# Mutational analysis of an antibody Fv against an AIM24 family protein

The target was an AIM24 family protein from Actinomycetes, possibly a single domain of it.

Target sequence: MRFLVRADRDMTVVFEPTAEEVSLKPGETLTVEWFAEKTDGMVSLEEGDLVVSAPSGGYSRVWGSDGAEIYVGPDSGDDAR

Starting Fv, numbered sequentially along each chain: VH: QVQLKESGPGLVAPSQSLSITCTVSGFSLTDYAVNWVRQPPGKGLEWLGMILTLGSTFYNSALKSRLSISKDNSKSQVFLKMNSLHTDDTARYYCARESSEGMDYWGQGTTLTVSS VL: DIQMTQSPASLSASVGETVTITCRASGNISDNLAWYQQKQGKSPQLLVYYSSKLADGVPSRFSGSGSGTQYSLKINSLQPEDFGSYYCQHAFTARRTFGGGTKLEIK

The two are predicted to dock like this:
């Protein structure tokens, strides 16, 4: 499953279970892809931050609007920033 | 080698505030989140909150009005502040590093006694 | 918040026995469950993460299982060093929650 996160203000996106975070400026997007057989992940708001929790047995990989991968855990690509 | 060490006042009067410092070594606070967990005498573990690498904080909902977590990356220190102490806040307080696997390294804990 | 209900609260067993400890979440946690061991007078140590994966150095007599809201820790062929307290904990939200704990005592 793949989806976009778009910021309309300064915001932080938190990726669980790895407890990694990414800051976004207004107009920026993240492409999030869940690599999993199940779709029981969650997107929630906690303390005003968007929290993206990976599905059972799965993980998240994340790319910025420039197409560069952003590190959000050990399953991120080797070139993730 | 990864180490965490808590340092606090030991004994505090009710209604006062607690400040505990967690000093870390063997890793950078820019790379790992840190949790605070407490354990009252003879009781279970209670998660208090955490601070993430960029400074986002999350708190136990029941305690959040009294808690503040902050850090100084250059000093390798994480700070727990708790206001309006009660005798029920008597516990051992731990800091623990958050990895992708969970809380993989813990400090030894420091005991807080809240008593008149 | 997602609450964790752990059972039993205490358990007596002999060396060589097999025991099972259970943990129930008040909502789906999608395998985001860890188990911690705490020996008396010591700090907790991570045993199991993602429901079933063993942390480094944990003996294979420990196994975790479950899905959704129901999770278990099984300890095969108990050893003297296995006695102590066990806690489950979820990380499916940023706000984490521990179970109430299980004290495993020697019979």

All structures described here were modeled, and every effect on binding is a prediction rather than a measurement.

## 1. VL Ser30 to alanine

Alanine in place of VL Ser30, in CDR-L1, was predicted to boost binding. The serine had hydrogen-bonded to target Asp40 and Ser56, whereas alanine simply rested against Ser56. VL Asn28 took over bonding to Asp40, VL Asp31 bonded to the backbone of target Gly57, and VL Phe92 lost contact with target Gly41. The hydroxyl was apparently dispensable because neighboring residues could satisfy this polar patch. This design became the template.

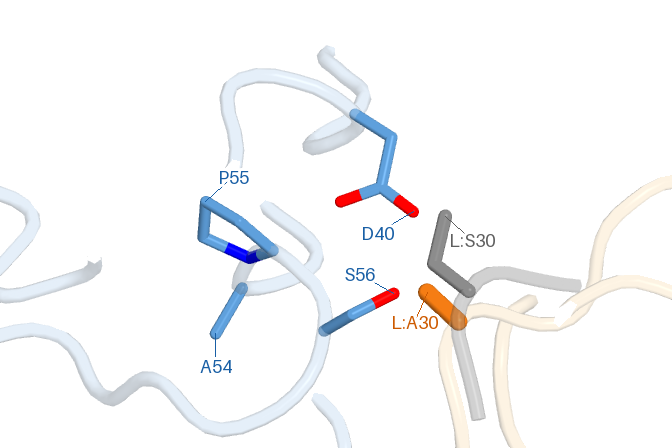
Alanine (orange) in place of VL Ser30 (gray), with target Asp40, Ala54, Pro55 and Ser56 in blue. Only one of the repeated predictions is pictured each time, with dashes for its possible hydrogen bonds; a bond that most other predictions lack is treated as absent in the text.

## 2. VH Leu54 to histidine

Predicted affinity fell sharply with histidine in place of VH Leu54, in CDR-H2. Both residues lay against target Glu21 and bonded to it through their backbone, so the contacts did not explain the loss. The flat, polar ring may have fitted less well than leucine. The template was retained.

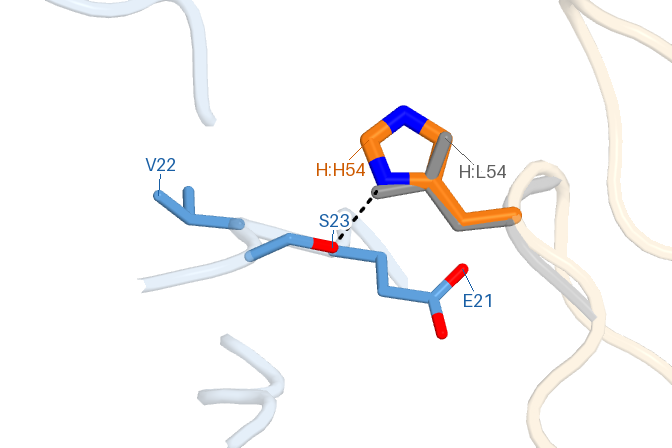
Histidine in place of VH Leu54, beside target Glu21, Val22 and Ser23.

## 3. VL Arg96 to glutamate

Glutamate in place of VL Arg96, in CDR-L3, was predicted to be highly deleterious. Arginine had formed a salt bridge with target Glu16, and the mutant could not be placed reliably on the target. Reversing the charge presumably turned attraction into repulsion on this acidic surface. Arginine was kept.

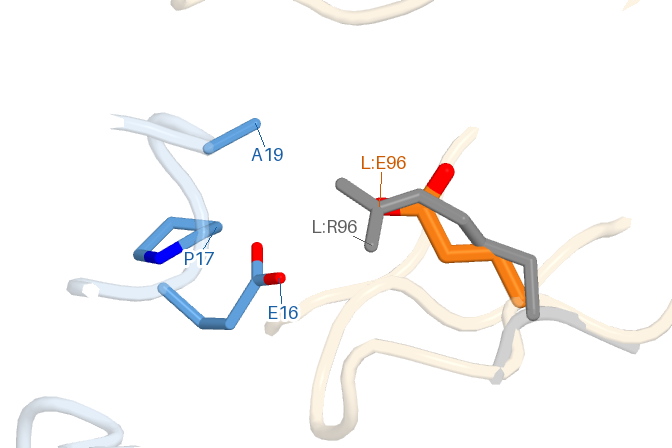
Glutamate in place of VL Arg96, overlaid on the earlier design's pose near target Glu16, Pro17 and Ala19.

## 4. VL Thr93 to asparagine

With asparagine in place of VL Thr93, in CDR-L3, the Fv was predicted to bind more tightly. Threonine had only grazed target Glu16, Met42 and Glu46, but asparagine settled against Glu46 and hydrogen-bonded to it. Its amide probably reached the carboxylate better than the shorter hydroxyl had.

The surrounding interface also shifted. VL Ala94 gained a backbone bond to target Glu16, VL Arg95 a salt bridge to Glu46, and VH Leu54 a contact with Val22. VH Phe58 left target Val51, while VL Asp31 and Phe92 lost their bonds to target Gly57 and Ser53, respectively. Asn93 joined Ala30 in the template.

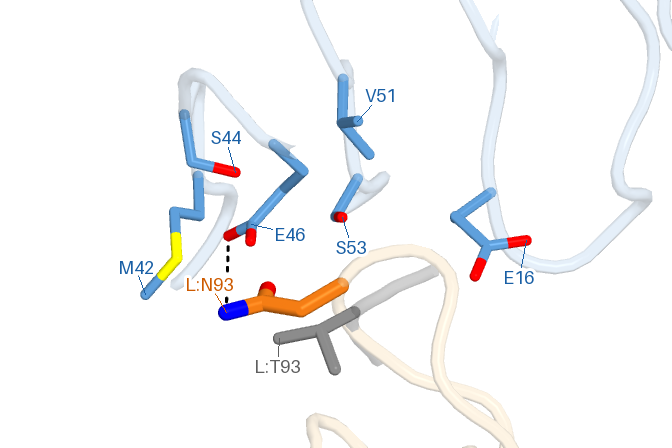
Asparagine in place of VL Thr93, among target Glu16, Met42, Ser44, Glu46, Val51 and Ser53.

## 5. VH Leu52 to alanine

Alanine in place of VH Leu52, in CDR-H2, was predicted to diminish binding greatly. Leucine had spanned target Val14 and Glu21, whereas alanine reached only Glu21. VH Ser100 also lost contact with target Thr18. Shortening the side chain likely uncovered the hydrophobic surface of Val14, and the mutation was discarded.

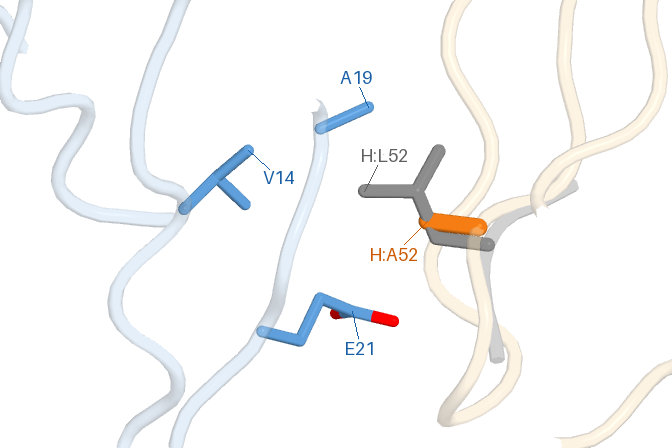
Alanine in place of VH Leu52, near target Val14, Ala19 and Glu21.

## 6. VH Ser56 to asparagine

Asparagine in place of VH Ser56, also in CDR-H2, lowered predicted affinity. Serine had hydrogen-bonded to target Glu21 and Asp49, but asparagine merely brushed these residues and Thr12. Contacts of VH Leu54 with target Val22 and of VH Phe58 with target Glu47 also disappeared. The compact hydroxyl seemed better matched to the space between the carboxylates, and serine stayed.

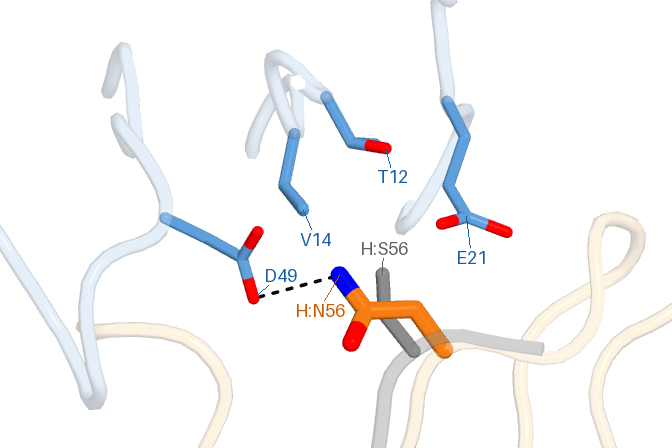
Asparagine in place of VH Ser56, with target Thr12, Val14, Glu21 and Asp49.

## 7. VL Phe92 to leucine

The design with leucine in place of VL Phe92, in CDR-L3, was predicted to bind more weakly. Phenylalanine had rested on target Met42 and Ser53, while leucine made only glancing contact with them and Glu16. Aromatic rings often pair well with methionine, and the smaller aliphatic group probably covered it less effectively. The template was unchanged.

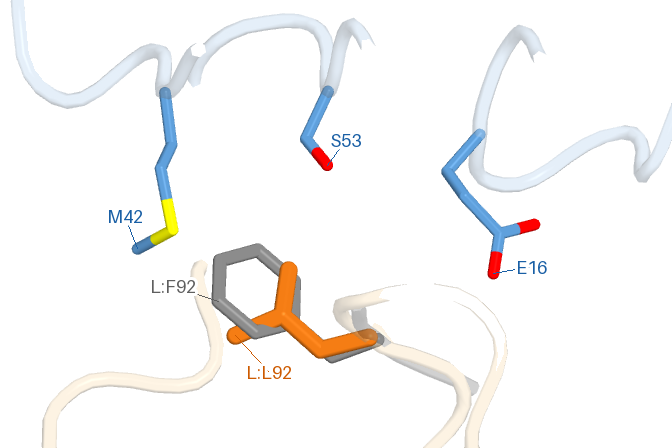
Leucine in place of VL Phe92, near target Glu16, Met42 and Ser53.

## 8. VH Gly55 to tyrosine

Tyrosine in place of VH Gly55, in CDR-H2, was predicted to be neutral. Both residues had only marginal contact with target Glu21, although VL Asn93 gained contact with target Met42 in the mutant. The ring probably pointed away from the interface, where it neither helped nor hindered. Glycine remained in the template.

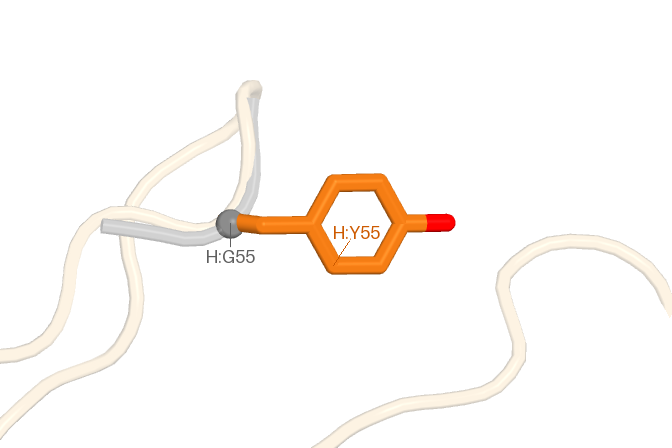
Tyrosine in place of VH Gly55, with no target residue close enough to be drawn.

## 9. VL Ala91 to arginine

Arginine in place of VL Ala91, in CDR-L3, was predicted to be harmful. Alanine had scarcely reached target Glu16 and Pro17, whereas arginine lay against Pro17 and bonded to its backbone. VH Leu52, Ser56 and Phe58 gained interactions with target Ala19, Glu21 and Val51, respectively. However, VL Ala94 lost its backbone bond to target Glu16, VL Asp31 left target Ser56, and VH Leu54 left target Val22. Accommodating the long side chain may have cost more than its contacts returned. The mutation was not adopted.

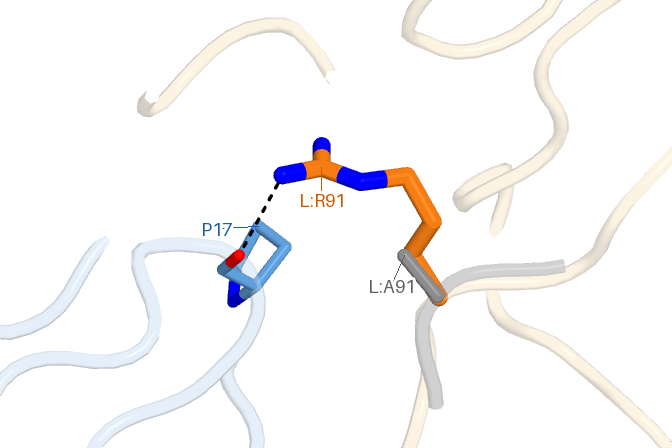
Arginine in place of VL Ala91, beside target Pro17.

## 10. VL Ala94 to proline

Predicted affinity fell with proline in place of VL Ala94, in CDR-L3. Proline pressed against target Glu16 and Val51, but alanine's backbone hydrogen bond to Glu16 was gone. VL Phe92 recovered its bond to target Ser53, and VH Leu54 lost contact with Val22. Proline has no backbone NH to donate, which plausibly outweighed the added packing. The template was left as it stood.

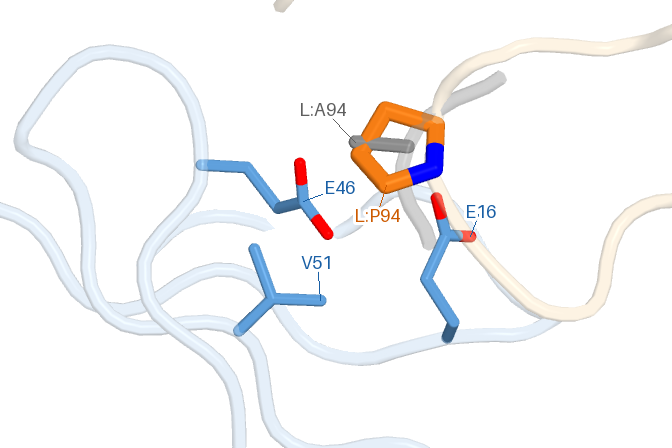
Proline in place of VL Ala94, with target Glu16, Glu46 and Val51.

## 11. VL Ala94 to valine

Valine in place of VL Ala94 was predicted to be beneficial. It preserved the backbone bond to target Glu16 and nestled among Val14, Glu16, Glu46 and Val51. VL Asn93 also gained contact with target Met42, though packing was lost between VH Lys64 and target Glu47, VL Asp31 and target Ser56, and VL Phe92 and target Ser53. The comparison with proline suggested that this site rewarded hydrophobic bulk provided the backbone donor survived. Val94 was carried into the template.

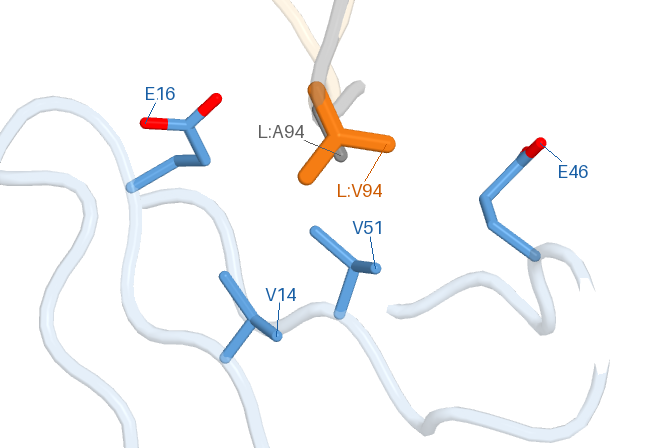
Valine in place of VL Ala94, among target Val14, Glu16, Glu46 and Val51.

## 12. VL Ala91 to leucine

Leucine in place of VL Ala91 was predicted to diminish binding. Like alanine, it only skimmed target Glu16 and Pro17, and VH Leu54 again lost contact with target Val22. Since both a charged and a hydrophobic replacement had fared poorly, size seemed the likelier problem at this position. Alanine was retained.

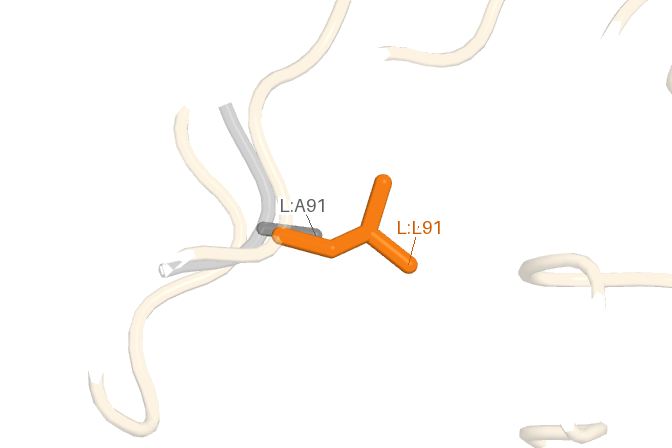
Leucine in place of VL Ala91, with no target residue near enough to be shown.

## 13. VH Ser99 to threonine

Threonine in place of VH Ser99, in CDR-H3, was predicted to be deleterious. Neither residue engaged the target consistently, so the contacts offered no explanation. An indirect effect of the added methyl group on loop shape was possible. The template kept serine.

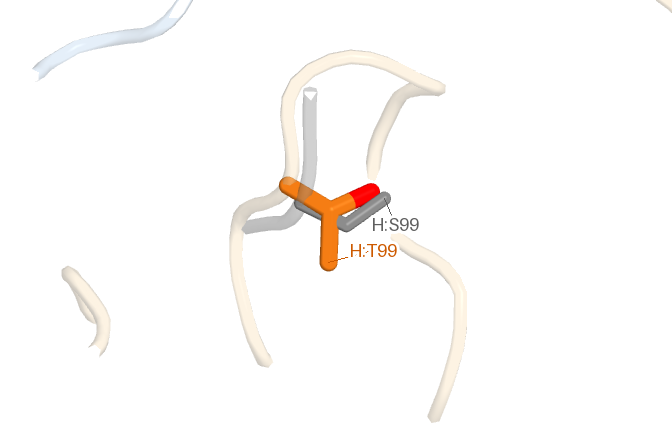
Threonine in place of VH Ser99, with no target residue within drawing range.

## 14. VL Phe92 to isoleucine

With isoleucine in place of VL Phe92, the Fv was predicted to bind far more weakly. Contact with target Met42 persisted, but other interactions changed. VH Ser56 exchanged its bond to target Asp49 for one to Thr12, VH Leu54 and Phe58 left target Val22 and Glu46, respectively, and VL Arg95 gained a salt bridge to target Glu47. Together with the leucine result, this suggested that the aromatic ring mattered beyond hydrophobicity alone. Phenylalanine stayed.

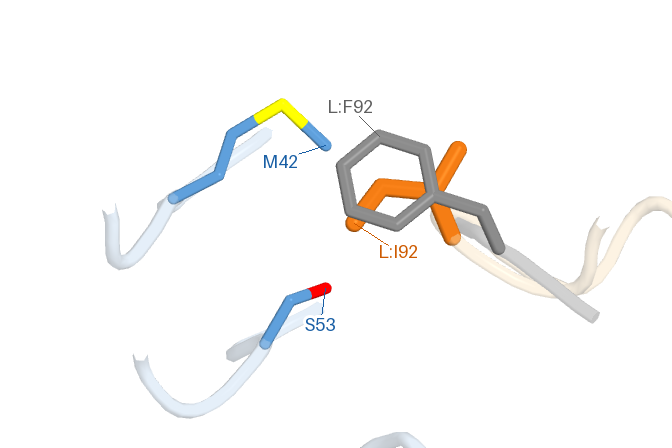
Isoleucine in place of VL Phe92, beside target Met42 and Ser53.

## 15. VH Leu54 to isoleucine

Isoleucine in place of VH Leu54 caused a large fall in predicted affinity. It kept leucine's backbone bond to target Glu21 and its packing against Glu21 and Val22, leaving the loss unexplained by contacts. Because histidine had also been poorly tolerated, leucine's particular shape may have been important. The mutation was set aside.

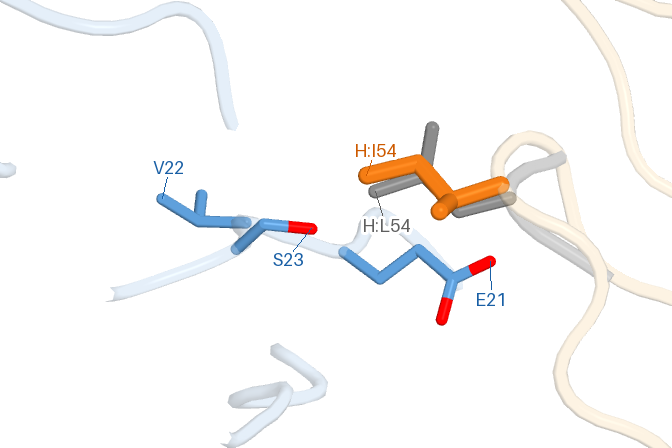
Isoleucine in place of VH Leu54, with target Glu21, Val22 and Ser23.

## 16. VL Asn32 to isoleucine

Isoleucine in place of VL Asn32, in CDR-L1, was predicted to be very harmful. Both residues rested against target Pro17, and the only other change was a new salt bridge from VL Arg95 to target Glu47. Neither observation accounted for the result, although the amide may have supported the loop in a way isoleucine could not. Asparagine was kept.

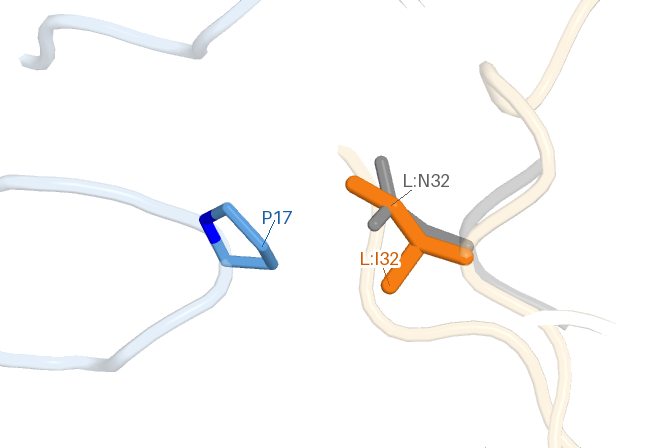
Isoleucine in place of VL Asn32, beside target Pro17.

## The final design and the preferences of the target

The best design combined VL Ala30, Asn93 and Val94 with an unchanged VH. Its interface was modeled with confidence, and it was predicted to bind far more tightly than the starting Fv.

Final sequence: VH: QVQLKESGPGLVAPSQSLSITCTVSGFSLTDYAVNWVRQPPGKGLEWLGMILTLGSTFYNSALKSRLSISKDNSKSQVFLKMNSLHTDDTARYYCARESSEGMDYWGQGTTLTVSS VL: DIQMTQSPASLSASVGETVTITCRASGNIADNLAWYQQKQGKSPQLLVYYSSKLADGVPSRFSGSGSGTQYSLKINSLQPEDFGSYYCQHAFNVRRTFGGGTKLEIK

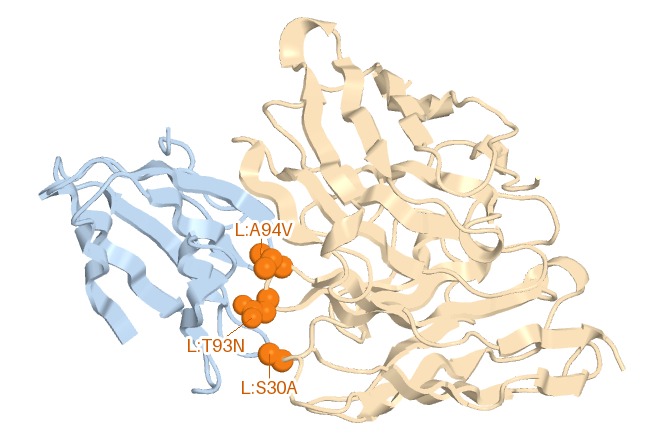
The final complex, with the target in pale blue, the Fv in pale orange and the mutated side chains as orange spheres.

The predictions favored a binder that paired the target's acidic side chains with basic groups and hydrogen-bond donors while covering the hydrophobic residues between them. In CDR-L3, this meant an aromatic ring at VL 92 against target Met42, an amide at VL 93 bonding to Ser44 and Glu46, and a compact hydrophobic residue with a free backbone NH at VL 94, near Val14, Glu16 and Val51. VL Arg96 and Arg95 formed salt bridges with target Glu16 and Glu46, respectively, though only Arg96 was tested.

In CDR-H2, the predictions favored leucine at VH 52 over target Val14, leucine at VH 54 against Glu21 and Val22, and serine at VH 56 between Glu21 and Asp49. The loop's backbone also bonded to Glu21, and the untested VH Phe58 and Lys64 added packing and a salt bridge to Glu47, respectively. In CDR-L1, alanine was preferred at VL 30 and asparagine at VL 32.

The models argued against negative charge facing target Glu16, proline at VL 94, larger residues at VL 91, threonine at VH 99, and isoleucine at VH 54, VL 32 or VL 92. Bulk at VH 55 brought no predicted gain. Additional contacts appeared useful chiefly when the side chain also suited the local space and backbone.